Q: How can an antibody grip a surface that mixes charged side chains, oily patches and exposed backbone, when every polar group it covers gives up contact with water? The target here is an autophagy-related protein from Oikopleura dioica, and the binder is an Fv with heavy (HC) and light (LC) chains, each numbered sequentially.

Target: MSSTDELAKFNSLTKDERVMSSGRIRAKYPSKVPIVLHRSAGNTAVPELSRFRYLVPVDLRVSELITVIRRNIKDSEFDESKSLFLIINNSVMPSSSQTVAELDQLYKNEDGFLYMNYSGENTFGA

Starting design: VH: QVQLQESGPGLVKPSQTLSLSCTVSGGSVSDEWDDWSWIRQYPGKGLEWIGYIYFLGFTRYNPSLKSRITISQHTSENQFSLKLNSVTVADTAVYYCARVVLIGLGGRTLDIWGQGTMVTVSS VL: QSVLTQPPSASGSPGQSVTISCTGTSSDIGGYDYVSWYQHHPGKAPKLIISEVSKRPSGVPDRFSGSKSGNTASLTVSGLQAEDEAEYYCSSTTNNFIIVFGGGTKLTVL

The two are predicted to dock like this:
């Protein structure tokens, strides 16, 4: 089962259902952030993660998150020399020194999730 | 407080299908942030993870058992189940159900366990 | 065989400290902070006592502590009490999102 199929089912939930989901997890784990994280569309240069929902510590930095993504890419043959970029809301590349807490404050969706993509290319074009 | 209780037959004949249920109390089996797992313990030996069911009914299984396992959710009974096909004496074990909580970018911890149910596979 | 390696037994006298090791690889303990420890008294449900290497769930006494270095995680039980006599299992999650266990350590309180 691909994370694309799981994400499609997640996106079929109503906004109220997603708000309830994120609100419950934020209340249970106040020092963590619920994140939707998946590969950028059309980017086949990097392997896909096996799931798209994650719960990460607020004090994790972008540089550390990128390292954890590399470790968790399902295809363990992904070359460490290849670039990996993090993108928020399909438009913003955060600084490597920013924390998840800062990203959550700035970019949290109104449904309570923080949406991110990863890519092997530093481009936003078609 | 969430509580888990296993149920099913204690004796199963070789080549048959082992069927177990886990009843969830004080919580919902369909909770999007909890995964639900089966684990077994061989007589006098350690624990073996069987599999878990998670978000919207997706499953992940121990590769060594994958061809014989089915884990399912039964939302109306607030249960999840295990079927293990074609059992042999080697499948004799105590079977536990447990709640799985996500940590980090893929970590899982088993924070609440059932009491366990002994299953013997014997003629 | 268990994926993670634990000593089969450990012992200590009341009031002493005991450390139980759990050794894996870079694909589990070494690469991730997903180590959990479970206490199992025979006939009862296993109980989570440590998650995320060193975090204690609510209700777990602070005499239980966890750490890791490289590919080896450790559970330390200080101020041993009679009720600490149990089997202790470590676990982790691999890069394939499967759960792996240690073989268990039987702790005896002398």
């Amino acid at each position: 089962m691909s994370s694309t199929d799981e994400l499609a089912k997640f996106n079929s939930l109503t906004k109220d259902e997603r708000v309830m989901s994120s609100g419950r997890i934020r209340a249970k784990y106040p020092s963590k952030v619920p994140i939707v994280l998946h590969r950028s569309a059309g980017n086949t240069a990097v392997p896909e993660l096996s799931r798209f929902r994650y719960l990460v510590p607020v004090d994790l930095r972008v540089s550390e998150l990128i390292t954890v993504i590399r470790r968790n890419i399902k295809d363990s043959e992904f070359d460490e020399s290849k670039s990996l970029f993090l993108i928020i809301n399909n438009s913003v590349m955060p600084s490597s020194s920013q924390t998840v807490a800062e990203l959550d404050q700035l970019y949290k969706n109104e449904d309570g999730f923080l949406y991110m993509n990863y890519s092997g290319e530093n481009t936003f074009g078609a | 407080q969430v509580q888990l209780q296993e149920s099913g037959p204690g004796l199963v004949k070789p080549s048959q299908t082992l069927s177990l249920s886990c009843t969830v109390s004080g919580g919902s089996v369909s909770d999007e942030w909890d995964d639900w797992s089966w684990i077994r313990q061989y007589p006098g030996k350690g624990l073996e993870w069987i599999g878990y069911i998670y978000f919207l009914g997706f499953t992940r299984y121990n590769p060594s058992l994958k061809s014989r396992i089915t884990i399912s959710q039964h939302t109306s009974e607030n249960q999840f189940s295990l079927k293990l096909n074609s059992v042999t004496v080697a499948d004799t074990a105590v079977y536990y159900c447990a709640r799985v909580v996500l940590i980090g970018l893929g970590g899982r911890t088993l924070d609440i366990w059932g009491q366990g149910t002994m299953v013997t596979v014997s003629s | 065989q268990s994926v993670l390696t634990q000593p089969p037994s450990a012992s200590g006298s009341p009031g002493q400290s005991v450390t139980i090791s759990c050794t894996g690889t870079s694909s589990d303990i070494g690469g991730y902070d997903y180590v959990s420890w479970y206490q199992h008294h025979p006939g009862k449900a296993p109980k989570l006592i440590i998650s995320e290497v060193s975090k204690r769930p609510s209700g777990v006494p602070d005499r239980f502590s966890g750490s890791k270095s490289g590919n080896t995680a450790s559970l330390t039980v200080s101020g041993l009490q009679a009720e600490d006599e149990a089997e202790y299992y470590c676990s982790s999650t691999t890069n394939n999102f499967i759960i792996v266990f240690g073989g268990g350590t039987k702790l005896t309180v002398l």

A: It needs to match both shape and chemistry. All structures and binding effects discussed here are computed, not measured. The starting design, our initial lead, has no reliably placed pose.

Q: What does LC K55Y, in CDR-L2, do?

A: It is predicted to be harmful. Neither the lysine nor the tyrosine version docks convincingly, so contacts offer no explanation. The starting design stays.

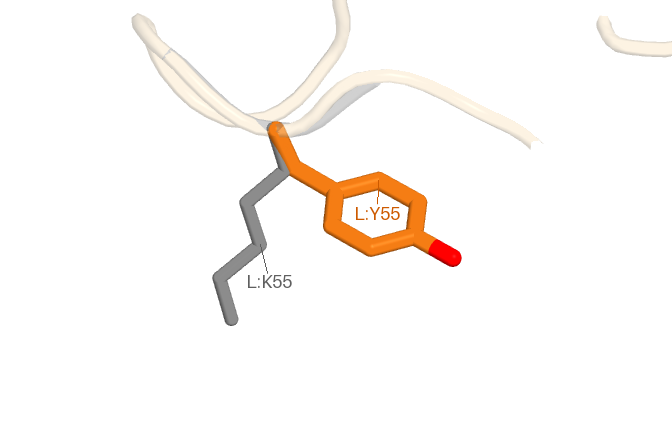
LC K55Y, with the old binder laid onto the new pose and no target residue near enough to draw; close-ups show old side chains in gray, new ones in orange and target residues in blue. Dashes in these pictures mark polar contacts in a single prediction; some don't hold up in repeat predictions, and the text doesn't count them.

Q: And HC E32D, in CDR-H1?

A: Predicted binding is improved, and this becomes the current lead. A defined pose appears, with D32 hydrogen-bonding to target S21 and engaging target R53 through a salt bridge and a backbone hydrogen bond. Aspartate keeps the charge on a shorter arm, which may suit this spacing.

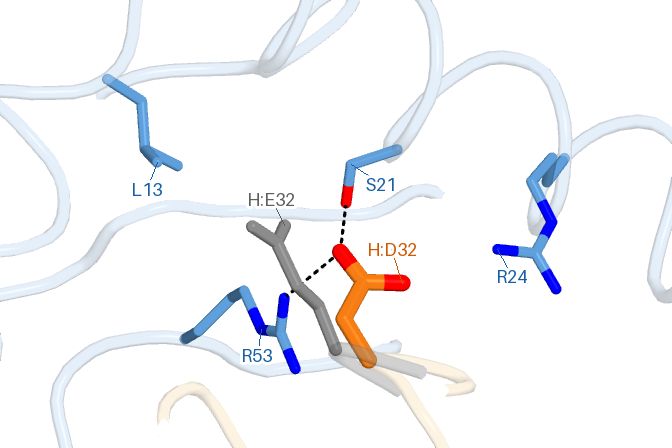
HC E32D with target L13, S21, R24 and R53.

Q: What about HC D35W, in the same loop?

A: It is expected to be a much weaker binder and is dropped. D35 only grazes target R51, yet with tryptophan the pose becomes uncertain. A bulky ring may not fit, or the negative charge may matter beside that arginine.

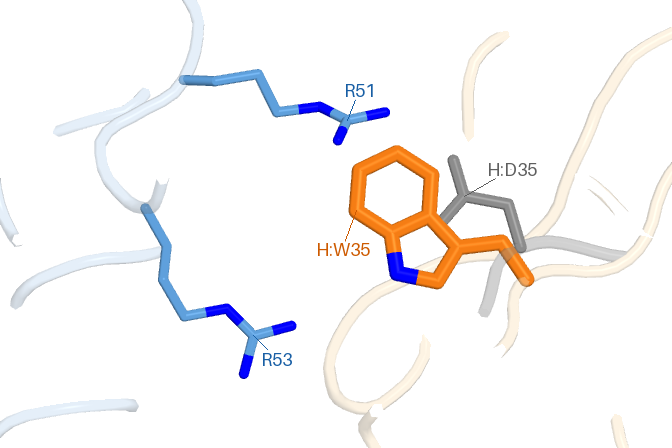
HC D35W, laid onto the earlier design's pose, with target R51 and R53.

Q: How does HC L102E, in CDR-H3, fare?

A: It is far superior by the score and becomes the current lead. Leucine merely brushes target K32, whereas glutamate lies against target Y54 and L55 and hydrogen-bonds to the L55 backbone. Anchoring to this strand plausibly outweighs the packing lost between HC F58 and target M1, and between HC L105 and target I69.

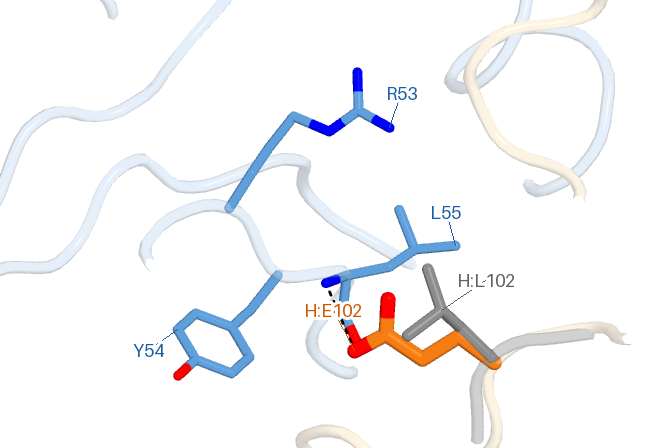
HC L102E with target R53, Y54 and L55.

Q: What happens with HC L105I, further along that loop?

A: Predicted binding is essentially unchanged, so leucine stays. Both side chains touch target Y54, V56 and V68. Isoleucine trades target L65 for P57 and L60, while HC E102 loses its packing on target Y54. This oily patch seems to accept either shape.

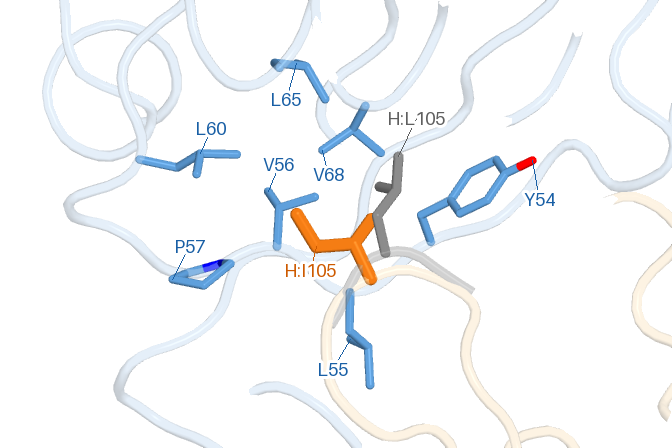
HC L105I with target Y54, L55, V56, P57, L60, L65 and V68.

Q: And HC L56V, in CDR-H2?

A: It is predicted to be harmless but no help, and is not kept. Valine rests on target K9 as leucine does. HC F55 shifts from target R53 to K9, and HC I103 and L105 gain backbone hydrogen bonds to target K32 and L55, with no evident net benefit.

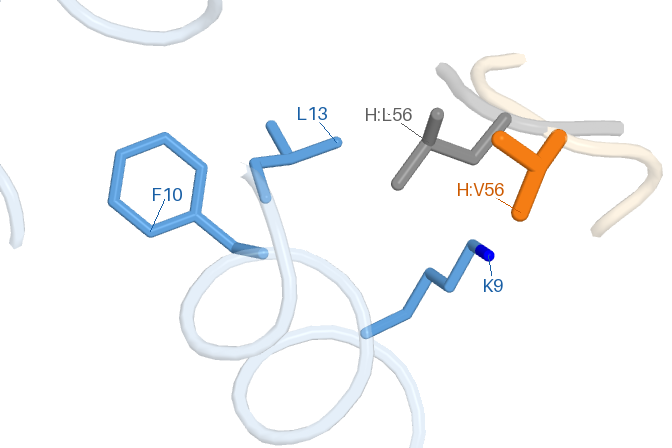
HC L56V with target K9, F10 and L13.

Q: What does adding a hydroxyl with HC F58Y do?

A: The design is about level by the score, so phenylalanine remains. That CDR-H2 ring covers target D5, E6 and K9, while tyrosine retains only E6. The full set of contacts appears dispensable.

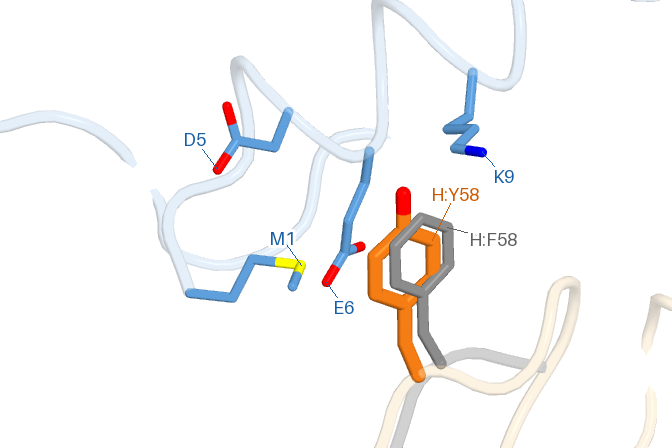
HC F58Y with target M1, D5, E6 and K9.

Q: What about HC G106P, in CDR-H3?

A: It is expected to be a weaker binder, so glycine stays. Glycine has only glancing contact with target Y54, and proline packs against target N72. That added packing does not explain the loss; proline may restrict a backbone shape the loop needs.

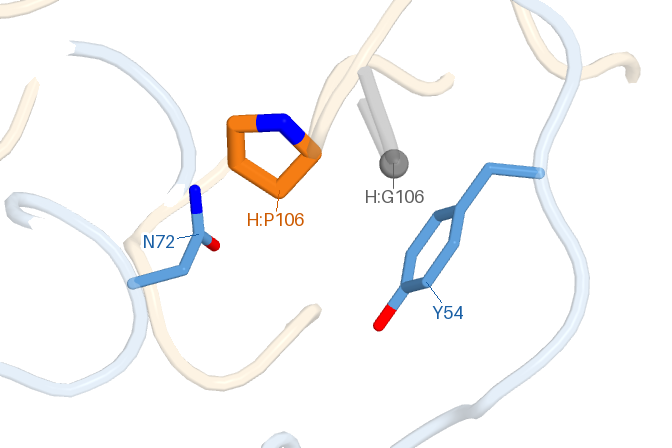
HC G106P with target Y54 and N72.

Q: How does HC F58Y+R60Q, both in CDR-H2, compare?

A: Predicted binding is about the same, and neither change is kept. Y58 now touches target M1, E6 and K9. R60 packs against target M1, S50 and R51, hydrogen-bonds to S50 and forms a salt bridge with E6, while glutamine holds no lasting contact. However, R60 also sits near the positive R51, so repulsion may offset its attractions.

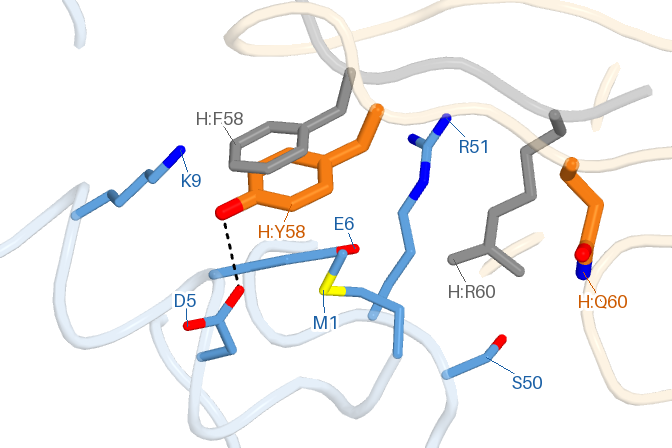
HC F58Y+R60Q with target M1, D5, E6, K9, S50 and R51.

Q: And HC R60S alone?

A: This is predicted to be harmless, without displacing the current lead. Serine gives up arginine's network and just skims target R51, while HC Y54 gains a hydrogen bond to that residue. Both replacements suggest that R60 contributes less than its contacts imply.

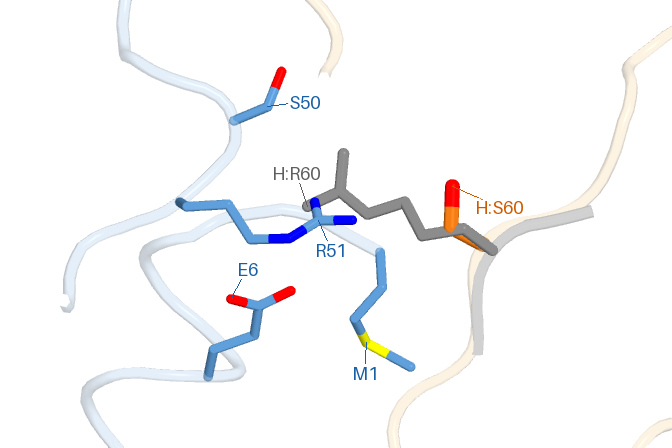
HC R60S with target M1, E6, S50 and R51.

Q: What comes of HC L56K+LC N96D?

A: The pair is predicted to be helpful and becomes the current lead. In CDR-L3, asparagine scarcely reaches target S50, but aspartate packs against target K74 and forms a salt bridge with it. HC K56 rests on target K9 like leucine, and HC F55 moves from target R53 to K9. The new charge pair is a plausible cause, but neither change is tested alone.

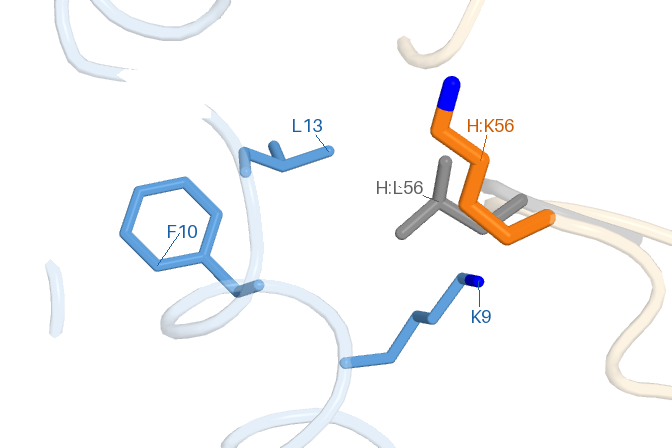
HC L56K with target K9, F10 and L13.

Q: What about LC Y32F, in CDR-L1?

A: Predicted binding is effectively unchanged, and tyrosine stays. Phenylalanine loses the hydrogen bonds to target N72 and the R71 backbone but packs against both residues. The ring may matter more than its hydroxyl.

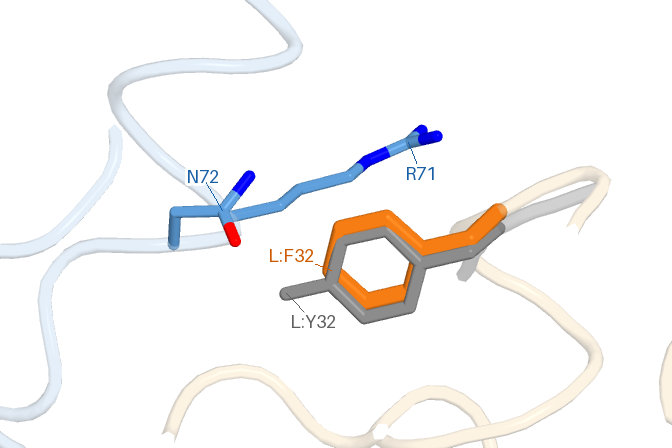
LC Y32F with target R71 and N72.

Q: And HC Y54H, in CDR-H2?

A: It is far inferior by the score and is discarded. Tyrosine hydrogen-bonds to target E6 and packs against E6 and R51, whereas histidine hardly reaches target R53. Neighboring HC F55 also loses target K9, F10 and L13. Salt bridges form from HC D32 to target R24 and from LC E52 to target K32, and HC L105 regains target I69, but these apparently cannot compensate. Tyrosine's reach may hold this loop against the target.

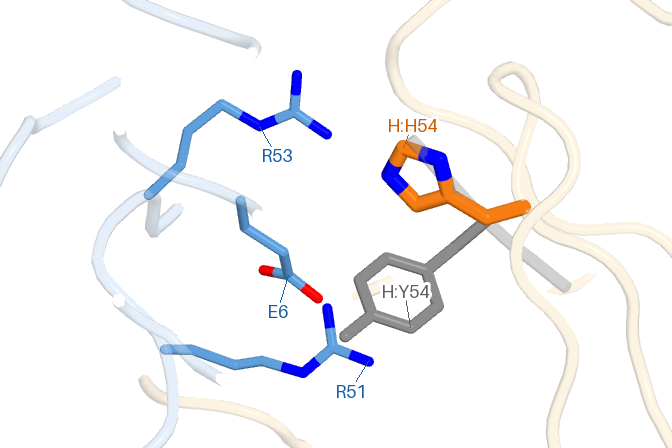
HC Y54H with target E6, R51 and R53.

Q: How does LC Y32F+N95S fare?

A: It ties, roughly, by the score and is not carried forward. F32 again swaps hydrogen bonding for packing on target R71 and N72. In CDR-L3, serine touches target N72 as asparagine does, suggesting the amide is unnecessary.

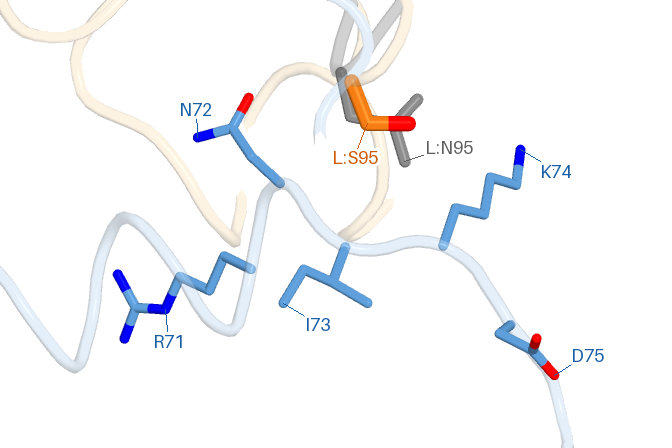
LC N95S with target R71, N72, I73, K74 and D75.

Q: What about HC K56S+LC Y32F?

A: Predicted binding is reduced, so the current lead stands. Serine still touches target K9 and adds a backbone hydrogen bond, while LC F32 keeps only its packing on target R71. HC Y54 loses its hydrogen bond to target E6, and HC F55 leaves target K9 and F10, although the same contacts gained with HC Y54H reappear. Since LC Y32F alone is neutral, suspicion falls on serine or the combination. Leucine, valine and lysine may support CDR-H2 better.

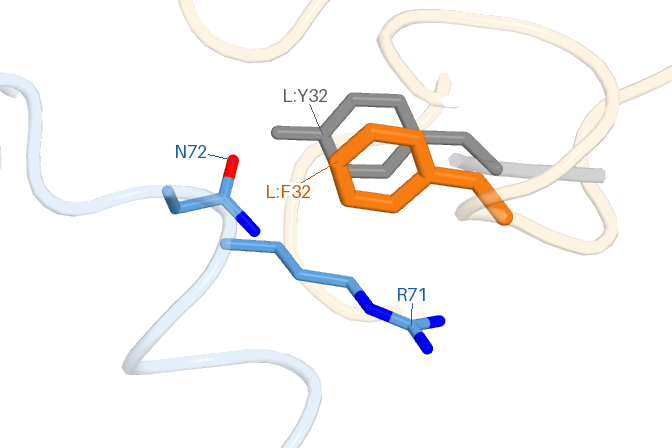
LC Y32F with target R71 and N72.

Q: Which design is best overall?

A: The one carrying HC E32D+L56K+L102E and LC N96D. It has a confidently modelled interface and is expected to be a far stronger binder than the start.

Final design: VH: QVQLQESGPGLVKPSQTLSLSCTVSGGSVSDDWDDWSWIRQYPGKGLEWIGYIYFKGFTRYNPSLKSRITISQHTSENQFSLKLNSVTVADTAVYYCARVVEIGLGGRTLDIWGQGTMVTVSS VL: QSVLTQPPSASGSPGQSVTISCTGTSSDIGGYDYVSWYQHHPGKAPKLIISEVSKRPSGVPDRFSGSKSGNTASLTVSGLQAEDEAEYYCSSTTNDFIIVFGGGTKLTVL

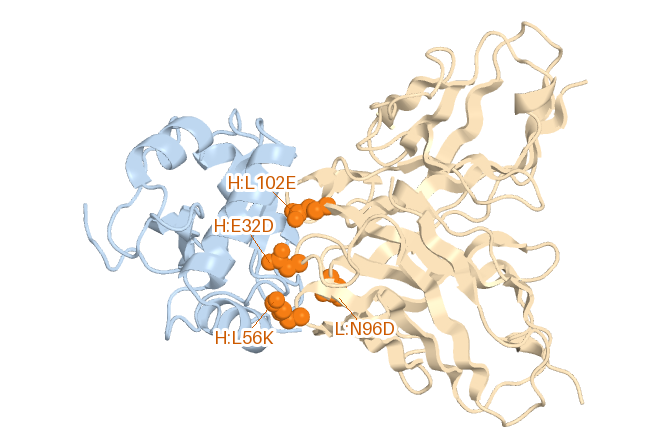
The final complex, with the target pale blue, the binder pale orange and side chains that differ from the start as orange spheres.

Q: What does this target want from a binder?

A: The predictions favor well-placed acidic side chains: aspartate at HC 32 for target S21 and R53, glutamate at HC 102 for the target L55 backbone, and probably aspartate at LC 96 for target K74. HC D35 also pairs with target R51 in the final model.

Around these, they favor tyrosine at HC 54 against target E6 and R51, and leucine or isoleucine at HC 105 on the patch around target V56 and V68. HC W33 packs among target I25, P34, L55 and F113, HC F55 against target F10 and L13, and LC F97 against target Y54, though these three rings are never varied.

HC 58, HC 60, LC 32 and LC 95 tolerate the replacements tried. The predictions argue against tryptophan at HC 35, histidine at HC 54, proline at HC 106 and, less certainly, serine at HC 56 and tyrosine at LC 55.